# Recognition of a Pseudomonas DUF2384 protein by a helical minibinder

The target is a DUF2384 domain-containing protein from Pseudomonas: MEAAAPGRAGKAKAAVVKSKGVLFKTRYAAERYKATLEGKSTDLSKSALVASLLTSGASPDDLGAVYRVTKEGITIAALTEFTKSLQMFNSDYLLMALTGLSERTIQRRQQKPAEPLNSEQSARAFLGAQILEQAIRVIGTPELAEAWMSKPAIGLDGRRPIDLLDNSIGTQLVSEFLTRLEYGVYQ

The starting design is a 91-residue minibinder: MSLEEARKKMQLKINYQIFQKYFDAMIKKRKKENGGKAEGPLSEEEKKEYKELLKKANKEVKAKKKKLSKMSLEEVLAALIEVEEEEAMSQ

Here is the predicted structure of the unmutated complex.
């Protein structure tokens, strides 16, 4: 039984992470292993990523609901929780990339977590979150997806995918590349 | 998880591994020729090289897809776990 106090275990393991690869490096990998042992699908965590940004449990496929939520504004609290669910990059870094806001502005906004982003920031953040979710699905793990997002990509003319999230044309370029990778390049 | 779902997930892992191999090789060459830099627009020669790279990667992906289509659910799940362990170690 591995019922050691969760907070205690996390502290100790973080300080001396020399486990020699026996332990999982990310929550995503640990969930995959546990789900495999239990015979459960691991897609539940992936399918819920962007849905966590929508109120009332609306589906990301319901464009009317997506429009309403982004028009009313995604709260900084909801977006912060989304970035924390990945547990790979500094949450502030992801918030900056998704919103286009400076680090100082992000820190100020986090003191008012229920205050919504404006509609432009919200739409940008939702589109970027969808790209990140797609990257995780196609590449396989959040850690690999974030690493890929941060490095120049030959297939994107030497640009970093994370830099392309600054507008809808860039997000379309990244999405189309990931789709071609998903199906092989015979598309 | 169904066999169809497992095959799709495994195919995604295979696609990424194959393309990543070729992409890394081209990035490495680019860094060697440009003082360690990999950013910036591709030259016309690099664009031609990229297209040839895609053809090679596609052939490998197609071959692996055919092999995968003949595997049982148990075999696919075992392969998925193995790939995920390799990914964790390479991080």
């Amino acid at each position: 039984m591995e019922a050691a106090a969760p907070g205690r275990a996390g502290k100790a393991k973080a300080a001396v992470v020399k486990s020699k690869g026996v332990l999982f490096k990310t929550r995503y990998a640990a969930e995959r292993y546990k789900a495999t042992l239990e015979g459960k699908s691991t897609d539940l965590s992936k399918s819920a990523l962007v849905a966590s940004l929508l109120t009332s449990g609306a589906s990301p496929d319901d464009l009317g609901a997506v429009y309403r939520v982004t028009k009313e504004g995604i709260t900084i609290a909801a977006l912060t929780e989304f970035t924390k669910s990945l547990q790979m990059f500094n949450s502030d870094y992801l918030l900056m990339a998704l919103t286009g806001l400076s680090e100082r502005t992000i820190q100020r906004r986090q003191q008012k977590p229920a205050e919504p982003l404006n509609s432009e920031q919200s739409a940008r953040a939702f589109l970027g979150a969808q790209i990140l979710e797609q990257a995780i699905r196609v590449i396989g793990t959040p850690e690999l997806a974030e690493a890929w997002m941060s490095k120049p990509a030959i297939g994107l003319d030497g640009r970093r995918p994370i830099d392309l999230l600054d507008n809808s044309i860039g997000t379309q370029l990244v999405s189309e590349f990931l789709t071609r990778l998903e199906y092989g390049v015979y598309q | 998880m169904s066999l169809e779902e497992a095959r799709k997930k495994m195919q995604l892992k295979i696609n990424y591994q194959i393309f990543q191999k070729y992409f890394d090789a081209m990035i490495k060459k680019r860094k060697k020729e440009n003082g360690g830099k990999a950013e910036g627009p591709l030259s016309e020669e690099e664009k031609k090289e990229y297209k040839e790279l895609l053809k090679k990667a596609n052939k490998e992906v197609k071959a692996k897809k055919k092999k995968l289509s003949k595997m049982s659910l148990e075999e696919v799940l075992a392969a998925l776990i193995e790939v995920e362990e390799e990914e964790a170690m390479s991080q």

All structures and outcomes here are computed, and none is confirmed by experiment.

The binder's first helix lays L12, Y16, F19 and F23 against target V138, I139, L181 and F177, respectively, while its N15 hydrogen-bonds to the target backbone at L181 and E182. The following loop and Y50 of helix 2 meet a target loop spanning P152 to G158. On helix 3, E84 forms a salt bridge with target R32. This design is the first lead.

1. Here E39D+L42E is examined, and predicted binding is diminished. Both mutations lie in the binder's loop. D39 loses touch with target P152, while E42 gives up the leucine's packing on target I154 and sits near target D157, whose like charge probably repels it.

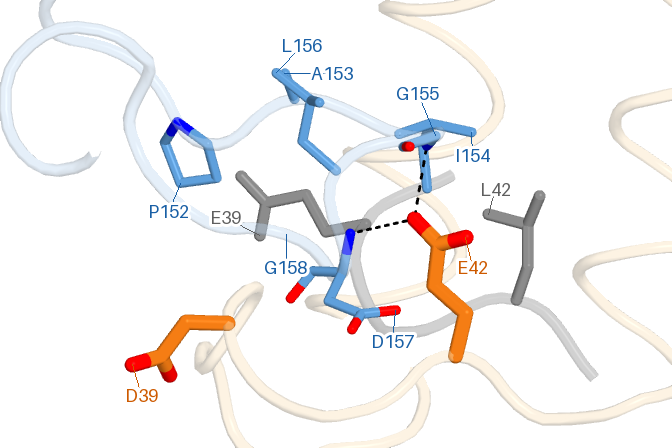
E39D+L42E near target P152, I154 and D157, with old side chains gray, new ones orange and target residues blue. Here and below, any dashes link polar atoms that lie close in one sampled model; the discussion ignores those that don't recur across predictions.

2. Once L42E+Q91K is introduced, the design becomes a weaker binder in the model. The terminal K91 gains a salt bridge to target E143, but E42 again trades hydrophobic contact with target I154 for a place beside acidic D157, a plausible shared liability.

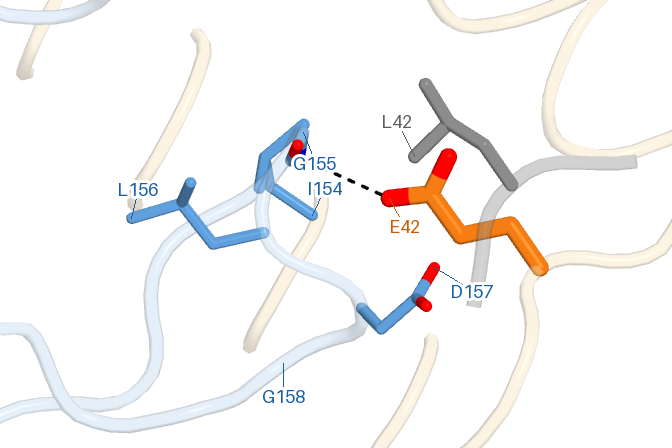
L42E beside target I154, G155 and D157.

3. With K13V+I27V, predicted binding comes out about equal to the current lead's, and neither mutation is kept. The pose shifts, and the two helix 1 valines reach target G140, L144 and P152. Binder N15 and G40 each lose a hydrogen bond, perhaps cancelling the added packing.

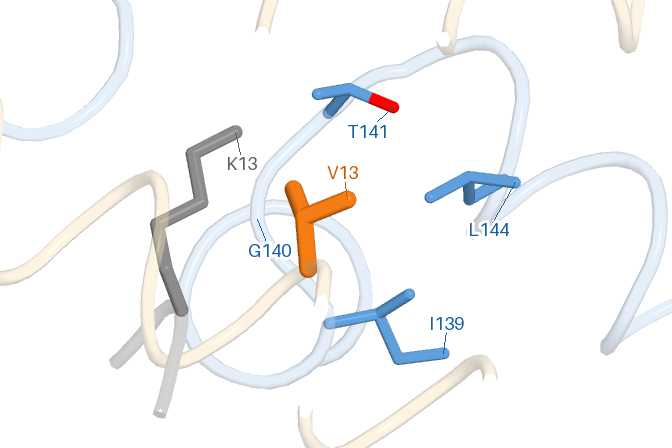
K13V beside target G140, T141 and L144.

4. The K9Y+E87L variant is predicted to be a stronger binder and becomes the current lead. On helix 1, the lysine that grazed target D43 gives way to a ring resting on target S45. On helix 3, L87 touches target L144 less than the glutamate did. Neither mutation can be credited alone.

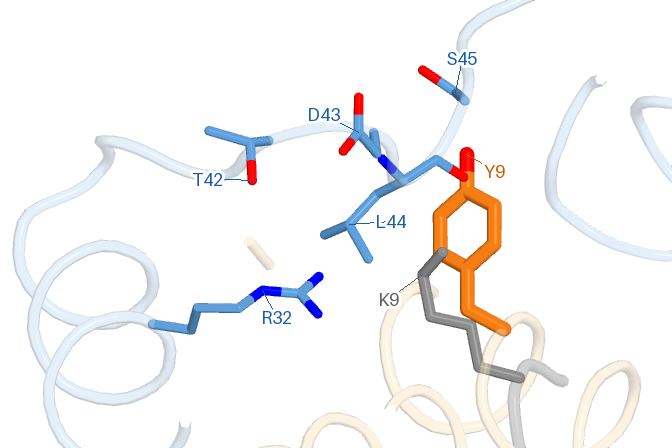
K9Y near target D43 and S45.

5. Here I27V+E39Y is examined, and modelled binding is greatly diminished. V27 loses steady contact with the target loop; Y39 still meets target P152 but forfeits the lead's salt bridge to target R160. Since I27V is tolerated in variant 3, suspicion falls on the tyrosine, although the backgrounds differ.

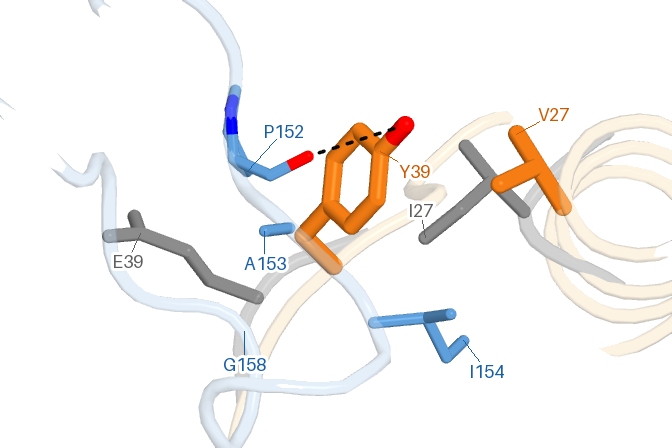
I27V+E39Y near target P152 and I154, with the old binder laid onto the new pose.

6. Once F19Y+A78Y+I81R is introduced, the design is expected to bind more weakly. The pose shifts, and Y19 loses target F177. On helix 3, Y78 makes no lasting contact, and R81 leaves target A29, R32 and Y33 for V22 and F24. This face may lack room for larger side chains.

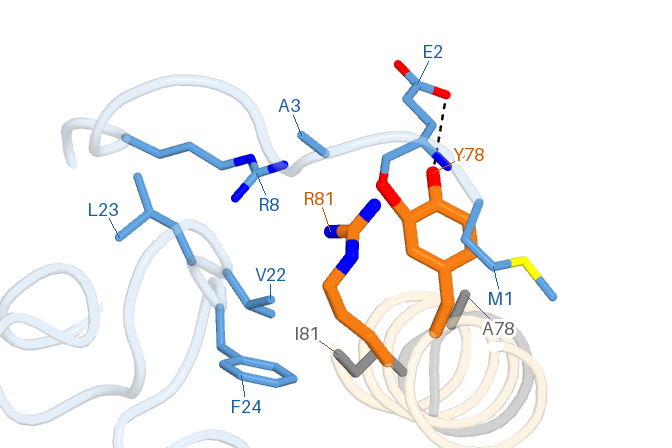
A78Y+I81R near target V22 and F24, with the old binder laid onto the new pose.

7. With L12R+V61F, computed binding comes out weaker than for the current lead. R12 keeps the leucine's partners and adds a salt bridge to target E182, but approaches the like charge of target R137. On helix 2, F61 loses the valine's contact with target Y186. Either cost may outweigh the new bridge.

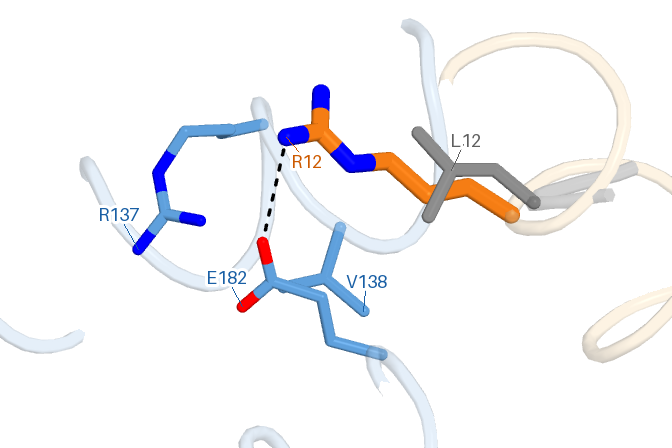
L12R among target R137, V138 and E182.

8. The N15Q+Y16W+P41N variant is a weaker predicted binder than the current lead. W16 extends its packing from target I139 to W148 and L181, and loop position 41 stays peripheral. The longer Q15 keeps only one of the asparagine's three hydrogen bonds, suggesting that amide reach matters here.

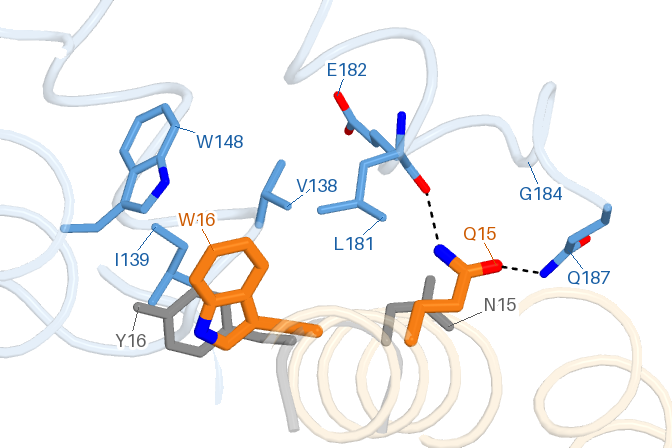
N15Q+Y16W near target I139, W148, L181 and E182.

9. Here R30E+E39D+E82Q is examined, and predicted binding falls sharply. In the lead, binder R30 and E82 only skim the target, while E39 pairs with target R160. The variant cannot be placed reliably, so no new contacts are available to explain the loss.

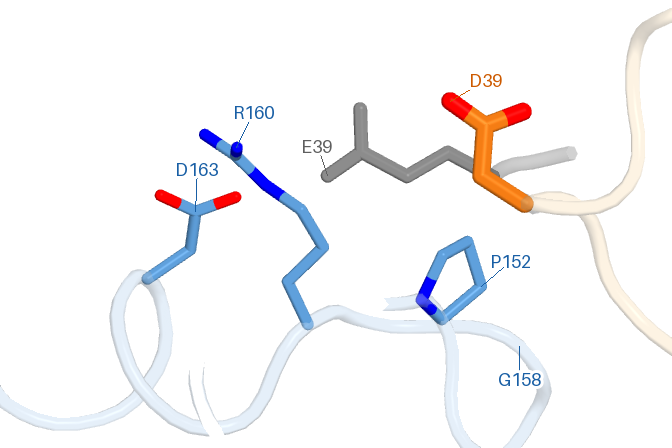
E39D with target P152, R160 and D163.

10. Once E39D+L77F+A78W is introduced, the design becomes a much weaker binder in the model. The shorter D39 no longer bridges to target R160. On helix 3, F77 moves from target T36 to Y33, which binder W78 no longer touches. Lost charge pairing and crowding may both contribute.

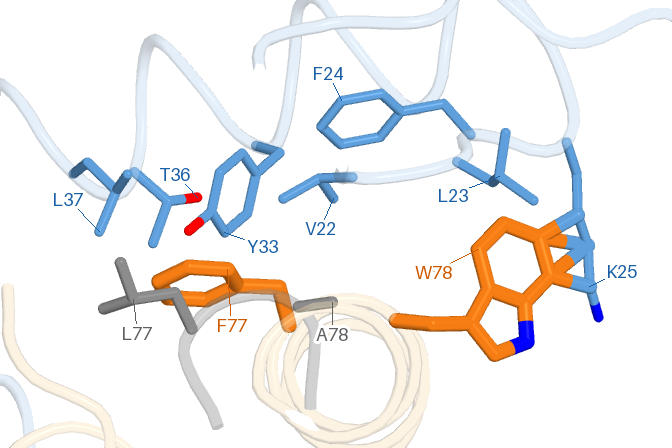
L77F+A78W near target F24, Y33 and T36.

11. With G40D+E74L+Q91E, predicted binding comes out far weaker. L74 remains marginal and E91 still meets target L144, but D40 loses the glycine's backbone hydrogen bond to target G158. Binder E39 and L42 also lose polar links, so the loop may depend on glycine's conformational freedom.

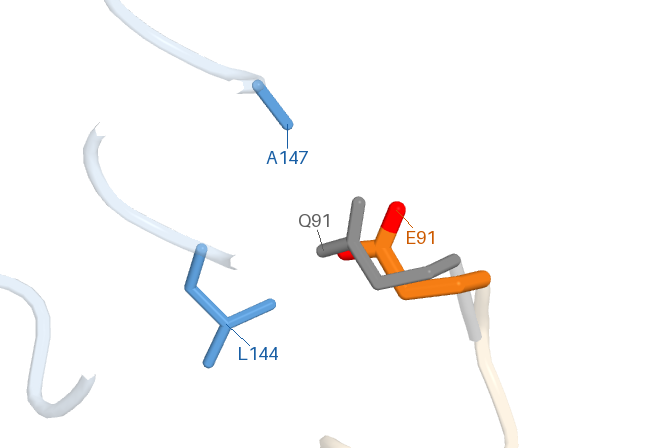
Q91E beside target L144 and A147.

12. The Y9K+F19A variant is computed to bind more strongly and becomes the current lead. The restored K9 exchanges packing on target S45 for a salt bridge to D43. A19 gives up the ring's packing on target F177 and L181, which therefore seems dispensable, though the two effects are not separated.

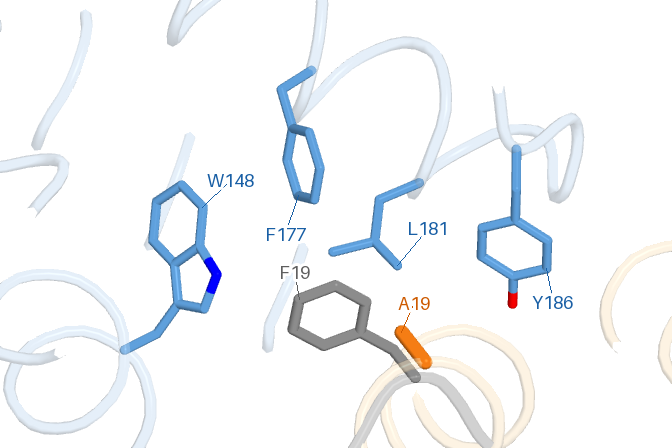
F19A near target F177, L181 and Y186.

13. Here L42K+E84F is examined, and modelled binding is greatly diminished. The mutations remove the leucine lying on target I154 and the glutamate paired with target R32. No trustworthy arrangement of the complex emerges, leaving the new side chains' contacts unknown.

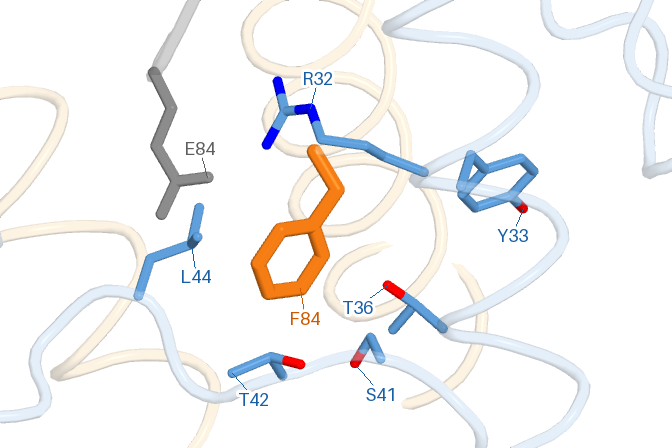
E84F near target R32 and Y33, with the variant laid onto the earlier design's pose.

14. Once Y50L+E84L is introduced, the design is expected to bind far more weakly. Y50 lies against target I154, G155 and Q187 and hydrogen-bonds to the last, whereas leucine merely brushes I154. L84 cannot pair with target R32. Two useful anchors appear to go at once.

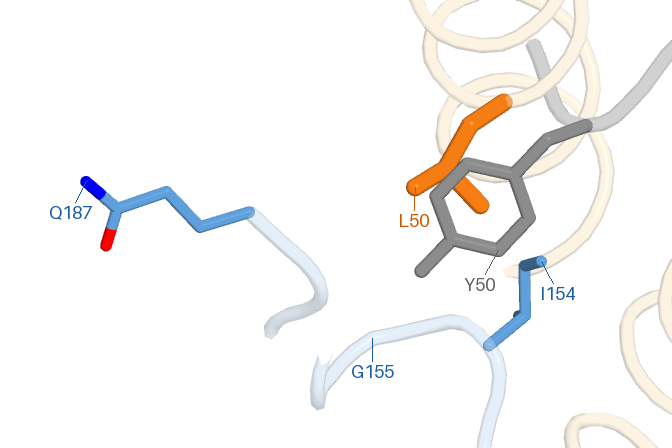
Y50L beside target I154, G155 and Q187.

15. With Y16F+Q17R+F23N, predicted binding comes out stronger, and all three helix 1 mutations join the current lead. F16 keeps the packing on target I139 and W148, and position 17 still has no regular partner. N23 exchanges ring contact with target Y186 for a hydrogen bond to the target backbone at I154, a possible source of the gain.

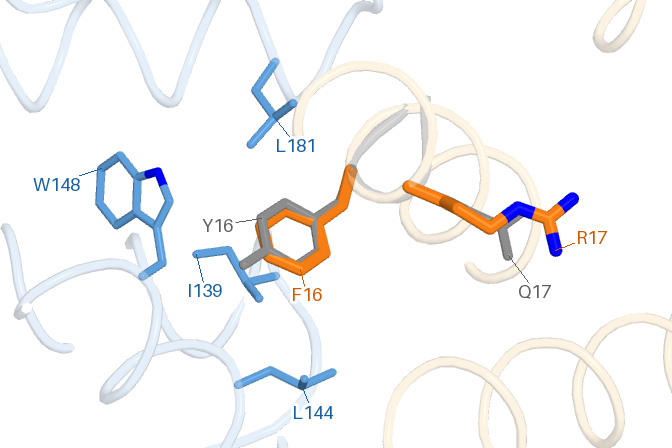
Y16F+Q17R with target I139, L144 and W148.

16. The N15L+P41E variant, set against the current lead, is a weaker predicted binder. Position 41 still hardly meets target D157. L15 stays against target L181 but loses the hydrogen bonds to target L181, E182 and Y186. As in variant 8, the site seems to prefer asparagine.

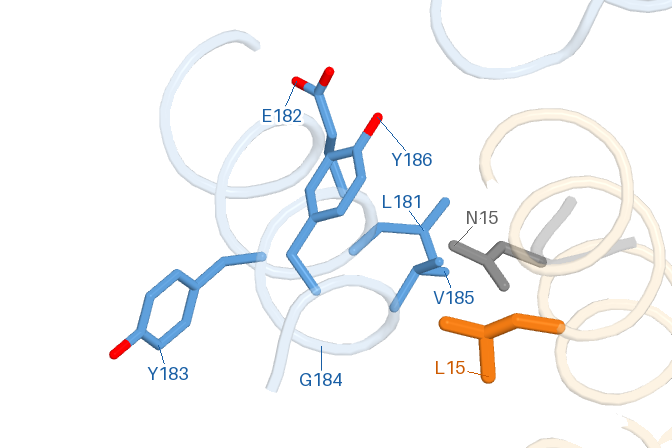
N15L beside target L181, E182 and Y186.

17. Here I18W+E84Y is examined, and computed binding drops steeply. W18, on helix 1, loses even the isoleucine's faint contact with target Y186. Y84 rests on target R32 and T141, but binder positions 84 and 85 both lose their salt bridges to that arginine, and packing is apparently a poor substitute.

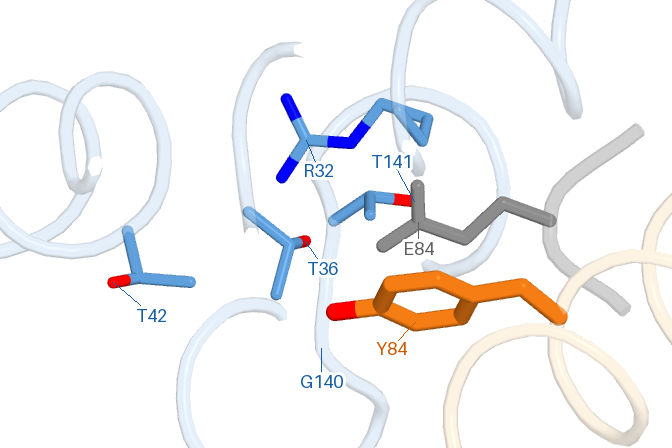
E84Y near target R32 and T141.

18. Once N23L+P41V is introduced, the design becomes a weaker binder in the model. V41 remains at the fringe. L23 lies against target I154 but cannot make the asparagine's hydrogen bond to its backbone, which supports a polar role for this position.

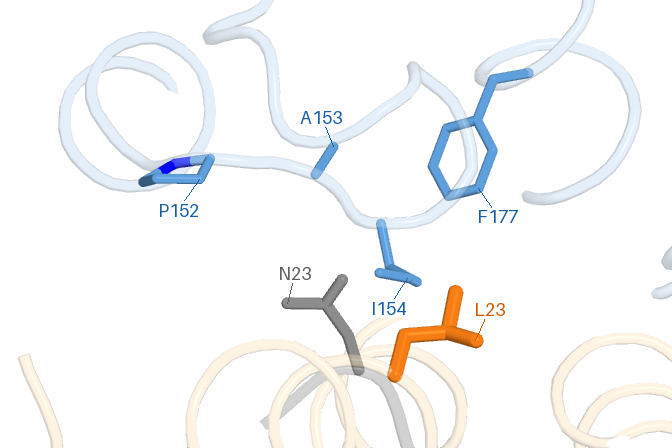
N23L near target P152, I154 and F177.

The best design overall is variant 15, which has a confidently modelled interface and is predicted to bind far better than the start. It carries Y16F+Q17R+F19A+F23N+E87L, with position 9 back at lysine.

Its sequence is: MSLEEARKKMQLKINFRIAQKYNDAMIKKRKKENGGKAEGPLSEEEKKEYKELLKKANKEVKAKKKKLSKMSLEEVLAALIEVEEELAMSQ

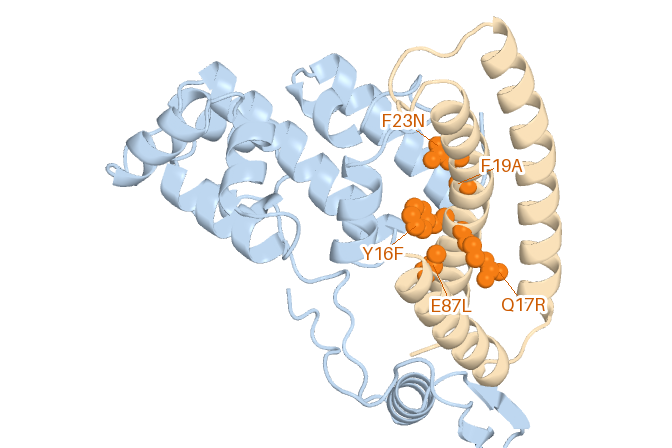
The final complex, with the target pale blue, the binder pale orange and side chains that differ from the start as orange spheres.

The predictions favor a binder that combines hydrophobic packing with hydrogen bonds to the target's exposed backbone, although each preference is inferred from combined mutations. On helix 1, they favor asparagines at 15 and 23, nonpolar L12 and F16 against target V138, I139 and W148, and a small residue at 19 alongside lysine at 9. The binder's loop does best with glutamate at 39 to reach target R160, glycine at 40 and leucine at 42. Helix 2 contributes Y50 against target I154 and V61 against target Y186. Helix 3 suits aliphatic L77, A78 and I81 around target Y33, with acidic E84 and E85 beside target R32. The predictions disfavor charge at binder position 42, aromatic bulk at 77 and 78, and replacement of the glutamates at 39 and 84 or of the two asparagines.